The target was a thioesterase superfamily protein from Cupriavidus. Its site consisted of an exposed beta-strand edge, a neighbouring helix and the loops around them.

Target sequence: MADNTFMGEGTPARFATRLKLRNQDTDQFRHVNNAAIATFFEEARMAIFMQDTLADCMEDRHVVVAHLAIDFIAEIFYPGEIDVMTTPIRTGNTSFELTQALYAGGNLCARSSATCVLMDSKQGRPTRLPDPLRQQLVPPVPSACCDAS

Starting minibinder, 68 residues: GLPPRRHPVRIELPLREAGGKMPEGQELLRELLNKYVNRMMRAPSEAEAERLLRQFNAEFRRRARALR

In silico complex, binder last:
Amino acid sequence: MADNTFMGEGTPARFATRLKLRNQDTDQFRHVNNAAIATFFEEARMAIFMQDTLADCMEDRHVVVAHLAIDFIAEIFYPGEIDVMTTPIRTGNTSFELTQALYAGGNLCARSSATCVLMDSKQGRPTRLPDPLRQQLVPPVPSACCDAS
Amino acid sequence: GLPPRRHPVRIELPLREAGGKMPEGQELLRELLNKYVNRMMRAPSEAEAERLLRQFNAEFRRRARALR
Repeated sequence: MADNTFMGEGTPARFATRLKLRNQDTDQFRHVNNAAIATFFEEARMAIFMQDTLADCMEDRHVVVAHLAIDFIAEIFYPGEIDVMTTPIRTGNTSFELTQALYAGGNLCARSSATCVLMDSKQGRPTRLPDPLRQQLVPPVPSACCDAS
Repeated sequence: GLPPRRHPVRIELPLREAGGKMPEGQELLRELLNKYVNRMMRAPSEAEAERLLRQFNAEFRRRARALR
């Protein structure tokens, strides 16, 4: 289960993913390249969906990203580790929004938001979020911030 | 060294415009991030950063449409 090991209660990130930087993630100046940053955000999202507890309800389903925003804030230097904190912010019938923050050495280096849609892989159409996935996506802030869907 | 970093860069993309070919759209996004984002972050002026952002958006939309 992905859980929020660094955060107790409240609004902080619901999921934390730690990744070790690799030399292949960098350019010639040991700066992490920007495509790698997008990949780190994607890996953190996949960590939620690929949990063993979701395997049955995610059978024949996959997530697509319908809208993506990335803020590139500070450079990240190899070597080291990063933490990606992922927080669901709302759910609809077939869709959900995630916000993500990437830290290196405790410094915020990038942010992302993603609008995700659950697809039925056989029909190629959006499908209803199964309840176990919906439970993983409960926003930390009560419904005042959620759109009625 | 590199020129000093001048400003944060935000990209925003409606990835549904890449059609139903999500792996190809992700590869396109990664290529264009590598091509443009450091140039935008290190641009000597805000006007040049905005020009580069317009180029990024135009290239993404053109190439994403071709994936459909």

In the starting model, binder residues 9 to 16 ran along the target's strand, making backbone hydrogen bonds to F72, I70, L68 and A66. A binder helix covered target N34, A35 and F72, with salt bridges to target E42 and E75 on either side. All structures and outcomes here were computed, and the verdicts on binding describe predicted interface quality without experimental support. Each design was made from the best one so far, called the parent.

## Design 1: R10E

The first replacement was R to E at position 10, in the binder's strand, where the arginine lay against target D71 and formed a salt bridge with it. With this replacement, the complex was predicted to be less stable. The binder could no longer be placed with confidence, so there were no new contacts to read. Most likely, putting a carboxylate opposite D71 turned an attraction into a repulsion. R10 stayed.

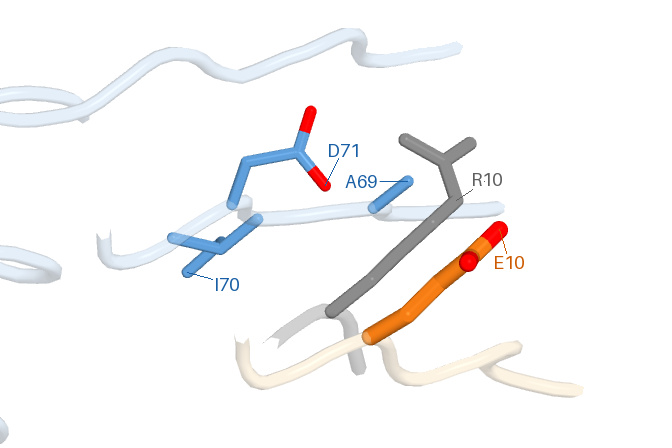
R to E at position 10, laid onto the parent's pose, with the old side chain gray, the new one orange and target A69, I70 and D71 blue. Only one of the repeated predictions is pictured each time, with dashes for its possible hydrogen bonds; some don't hold up in repeat predictions, and the text doesn't count them.

## Design 2: R30K

In the binder's helix, R to K at position 30 changed a residue that touched target A35 and paired with target E42. The prediction marked this as probably a better binder. Lysine kept both interactions and added a hydrogen bond to target T39. Elsewhere, binder N34 gained a hydrogen bond to the backbone of target N34, while binder M22 left target V65. The compact amine may have fitted between T39 and E42 more easily than the broad guanidinium. This design became the parent.

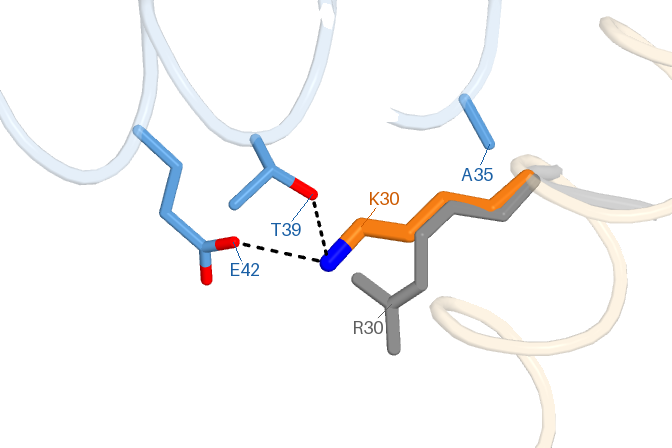
R to K at position 30, with target A35, T39 and E42.

## Design 3: L33E

One helical turn along, L to E at position 33 replaced a leucine resting on target N34 and F72. Predicted affinity fell sharply relative to the parent, and no reliable pose emerged. The leucine had shared F72 with binder I11, V37 and M41, and I would infer that a charge could not shed its water to join that nonpolar cluster. L33 was retained.

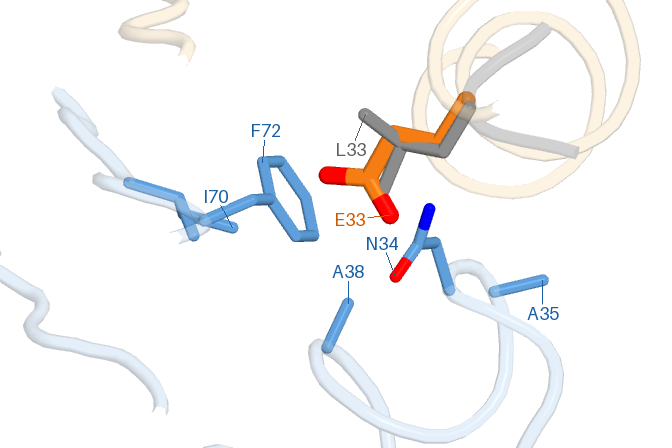
L to E at position 33, with target N34, A35, A38, I70 and F72.

## Design 4: R16Y

R to Y at position 16 fell in the loop after the binder's strand, where arginine touched target A66 and made a backbone hydrogen bond to it. With tyrosine there, the complex was expected to be about as stable as before. Both interactions survived, as one might expect when the main chain does much of the work. Binder L15 gained packing against A66, while binder V9 lost its packing against target F72 and binder E12 its hydrogen bond to target H67. The parent was unchanged.

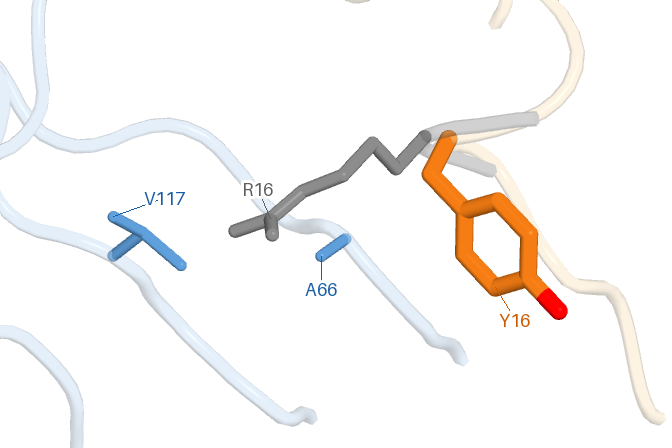
R to Y at position 16, with target A66 and V117.

## Design 5: E12H

Back in the strand, E to H at position 12 replaced a glutamate that hydrogen-bonded to target H67 and lay against both H67 and A69. The model's verdict was probably a worse binder. Histidine touched only H67, and packing was also lost between binder I11 and target I70, and between binder R16 and target A66. Since design 4 had lost the H67 hydrogen bond without evident cost, the looser fit along the strand, or the missing negative charge, may have mattered more. E12 remained.

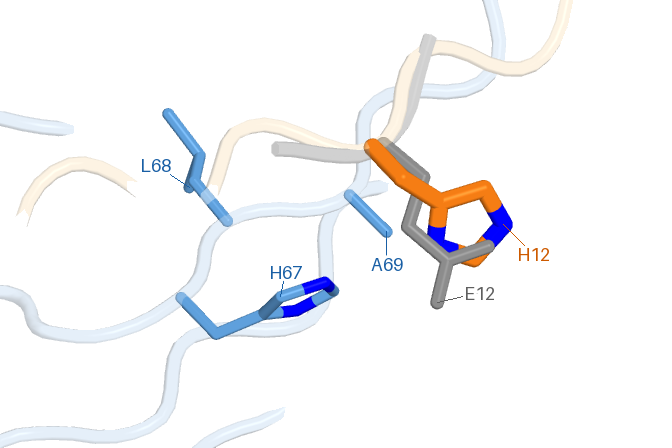
E to H at position 12, with target H67, L68 and A69.

## Design 6: R42N

R to N at position 42 altered the helix residue that formed a salt bridge with target E75. Against the parent, computed affinity decreased. Asparagine, neutral and probably too short to reach, made no lasting contact with the target. Binder R6 took up a salt bridge with E75 instead, apparently without making up the difference, and binder E12 lost its hydrogen bond to target H67. R42 was kept.

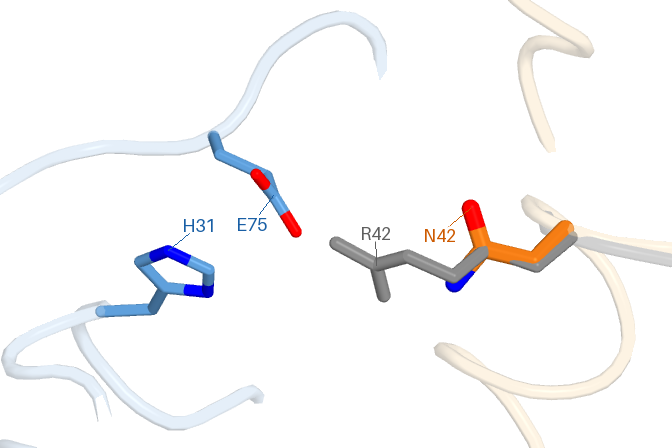
R to N at position 42, with target H31 and E75.

## Design 7: R10P

R to P at position 10 returned to the strand arginine paired with target D71. Once the binder carried proline, the complex was predicted to be far less stable, and its pose was uncertain. Like glutamate, proline cannot supply the salt bridge. Its ring also restricts the backbone, which plausibly distorted the strand between binder V9 and I11, both hydrogen-bonded to the target in the parent. The replacement was dropped.

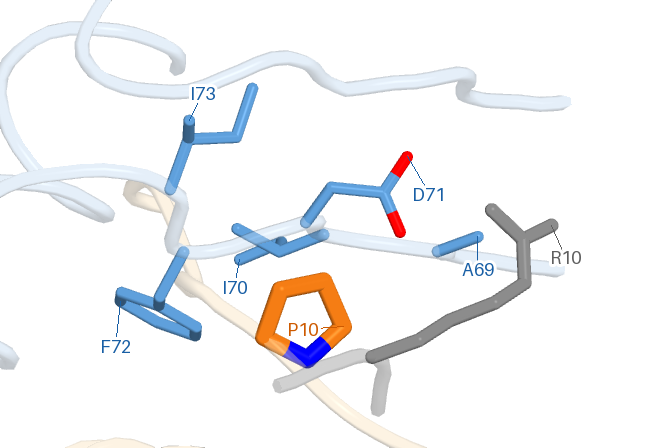
R to P at position 10, laid onto the parent's pose, with target A69, I70, D71, F72 and I73.

## Design 8: L2P

In the binder's N-terminal loop, L to P at position 2 replaced a leucine that touched target H31 and F77 in this parent. By prediction, it was probably a neutral change. Proline held no consistent contact with the target, suggesting that the leucine's peripheral packing had been worth little. The parent kept L2.

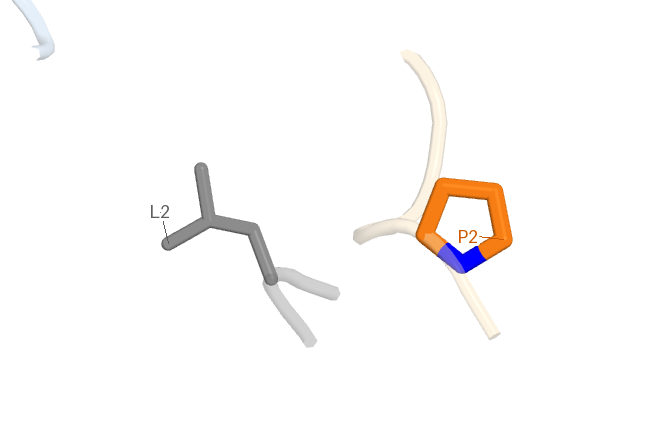
L to P at position 2, with the old binder laid onto the new pose and no target residue near enough to draw.

## Design 9: L2Y

L to Y at position 2 exchanged the same leucine, next to target H31 and F77, for an aromatic residue. Modelled affinity dropped below the parent's. Tyrosine kept F77 but touched target F29 in place of H31. The bulkier ring may have pushed the loop into a less favourable position, though the contacts alone did not explain the loss. Leucine again stayed.

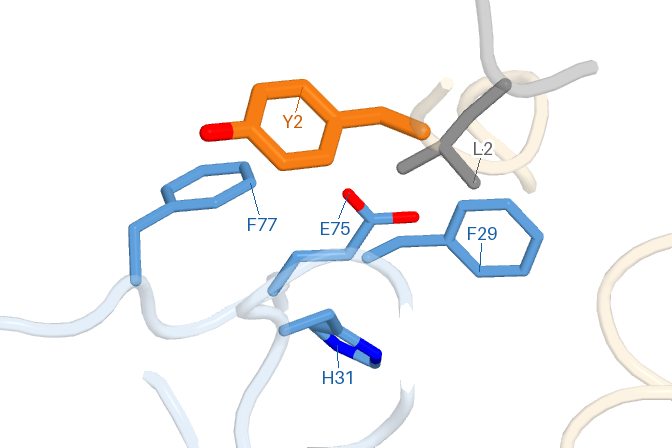
L to Y at position 2, with target F29, H31, E75 and F77.

## Design 10: R5I

Further along that loop, R to I at position 5 replaced an arginine that only grazed target I73 and A74. With isoleucine in place, the complex was predicted to be more stable. The new side chain settled against target A74 and E75, although binder R16 lost its packing against target A66. A short, branched hydrocarbon probably suited the small nonpolar surface of A74 better than a long, mobile, charged chain. The new parent carried I5 and K30.

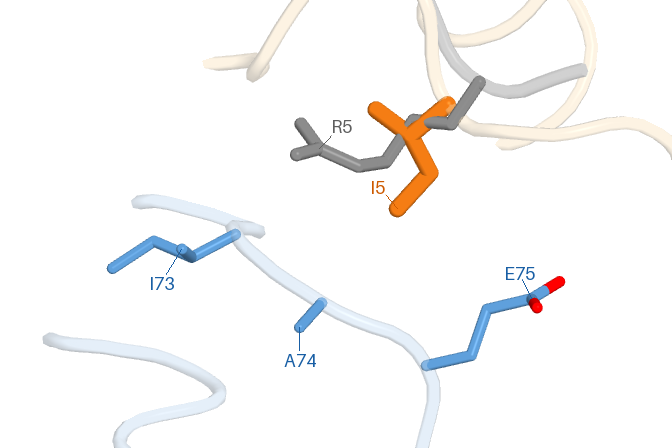
R to I at position 5, with target I73, A74 and E75.

## Design 11: L2P with I5

L to P at position 2 came up again, now in a parent whose leucine lay against target F29 and H31. The calculation indicated a probably neutral change. This time proline kept both contacts. Getting the same outcome whether or not proline touched the target suggested that this position contributed little. It was not carried forward.

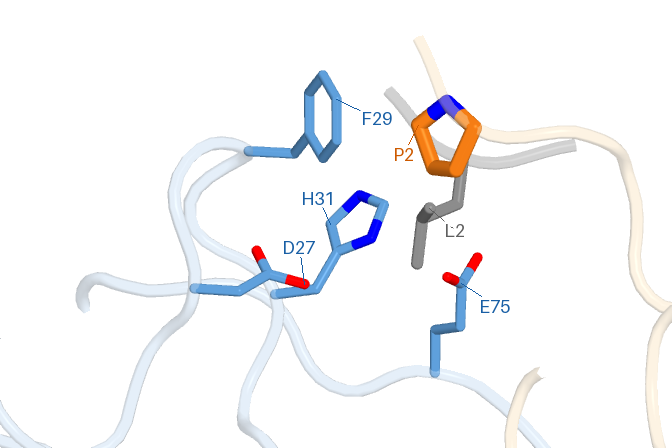
L to P at position 2, with target D27, F29, H31 and E75.

## Design 12: Q26F

Q to F at position 26 changed a helix residue that had no persistent contact with the target. Predicted affinity stayed about level with the parent's. The ring only brushed target E42 and L68, while binder K30 lost both its hydrogen bond to target T39 and its salt bridge with E42. Either a little nonpolar burial offset those losses, or the polar links were worth less than they looked. Q26 remained.

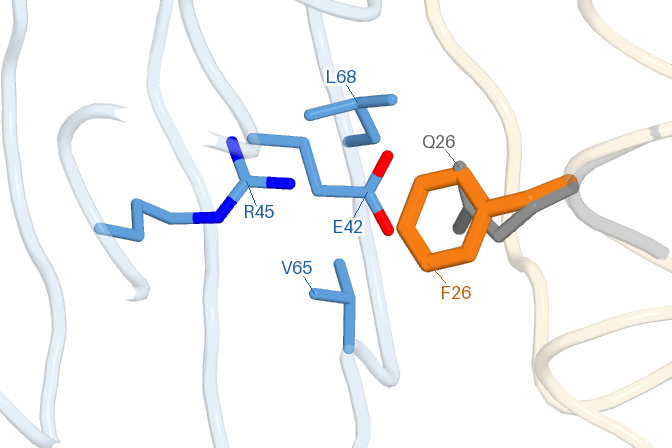
Q to F at position 26, with target E42, R45, V65 and L68.

## Design 13: V9K

At the start of the binder's strand, V to K at position 9 replaced a valine that both packed against target F72 and hydrogen-bonded to its backbone. With lysine there, the modelled complex was far less stable. The backbone bond persisted, but the packing disappeared. The binder's N-terminal loop also rearranged, leaving target F29, H31 and E75 for F77 and F72. A charged, flexible chain was presumably a poor cover for the phenyl ring of F72. V9 was retained.

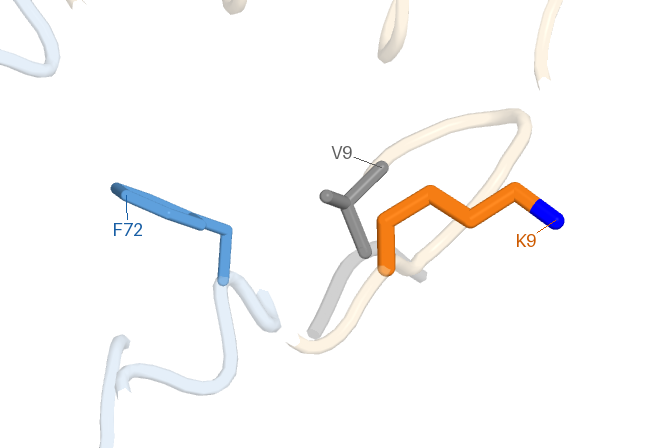
V to K at position 9, with target F72.

## Design 14: V9L

V to L at position 9 put a larger nonpolar residue in place of the same valine on target F72. The prediction read as probably a worse binder. Leucine kept the backbone bond and the packing, but contacts shifted elsewhere: binder E12 and K30 lost hydrogen bonds to target H67 and T39, while binder N34 gained one to target N33. Taken with lysine, this suggested that nonpolar character helped, but that valine's small size and strand-favouring beta branch mattered too. The parent stood.

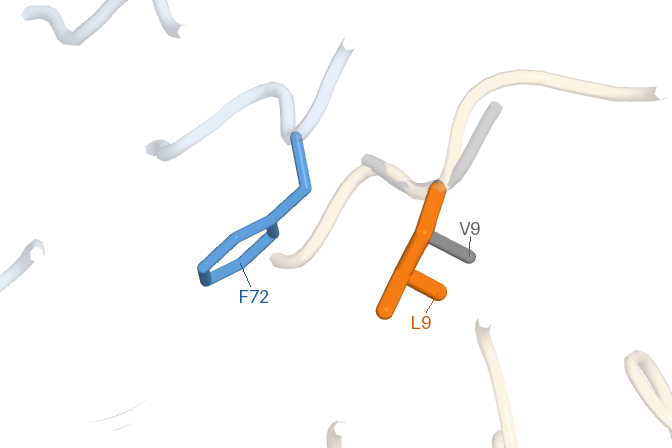
V to L at position 9, with target F72.

## Design 15: R10E with I5 and K30

R to E at position 10 was repeated in the current parent, where the arginine still lay against target D71 in a salt bridge. Computed affinity decreased steeply, and again the binder found no dependable placement. The replacements at positions 5 and 30 evidently could not compensate for what was probably repulsion between two acids. R10 stayed.

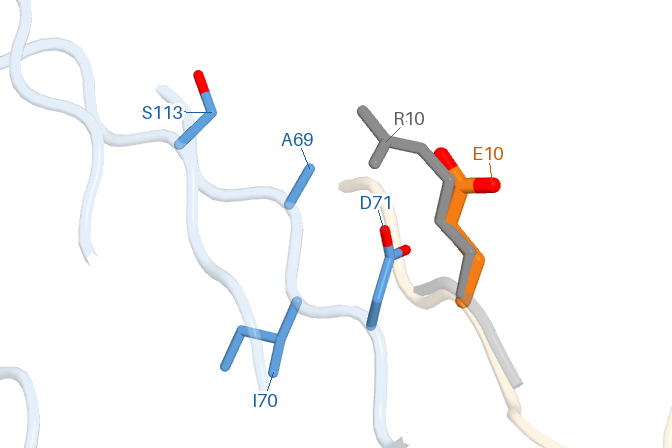
R to E at position 10, with target A69, I70, D71 and S113.

## Design 16: P14D

At the end of the binder's strand, P to D at position 14 replaced a proline in only glancing contact with target A66 and H67. With aspartate there, the complex was predicted to be far more stable. The new residue also merely skimmed those two, but other binder residues closed in: L15 on target H67, and R16 and M22 on target A66. Binder L2 lost target F29, and binder K30 lost target A35 and T39. Removing the proline ring may have let the strand and following loop seat better. The charge near H67 could also have helped, but no variant separated these effects. D14 was carried forward.

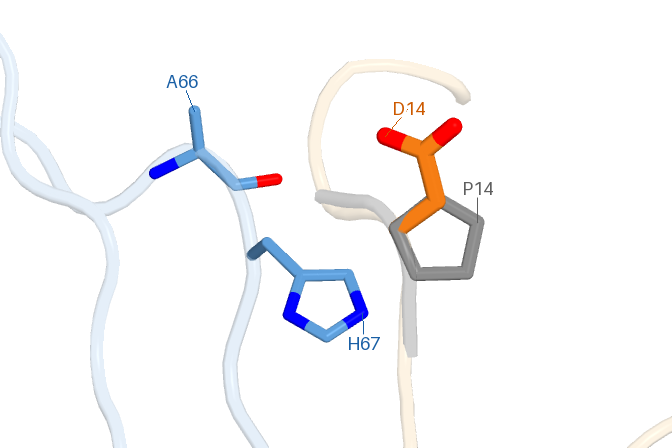
P to D at position 14, with target A66 and H67.

## The final design

Design 16 was the best of the series and was predicted to bind far better than the start. It combined R to I at position 5, P to D at position 14 and R to K at position 30.

Final sequence: GLPPIRHPVRIELDLREAGGKMPEGQELLKELLNKYVNRMMRAPSEAEAERLLRQFNAEFRRRARALR

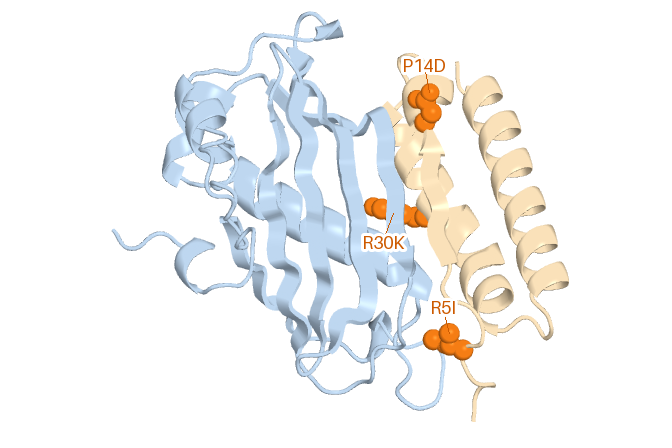
The whole final complex, with the target pale blue, the binder pale orange and the side chains that differ from the start as orange spheres.

## What this target wants

The predictions favoured a binder strand paired with the target's edge from A66 to F72, and a nonpolar cluster around target F72 built from binder V9, I11, L33, V37 and M41. Of that cluster, only positions 9 and 33 were varied. Along the binder's strand, the preference was for a small, beta-branched hydrophobe at 9, arginine at 10 opposite target D71, glutamate at 12 beside target H67, and aspartate over proline at 14. Around it, the models favoured isoleucine at 5 against target A74, lysine at 30 near target E42, and arginine at 42 reaching target E75.

Binder positions 16 and 26 each accepted an aromatic residue without predicted gain, and position 2 tolerated proline but fared worse with tyrosine. The changes most to avoid, by these predictions, were a charge in the cluster around target F72, and an acid or a proline in the strand opposite target D71.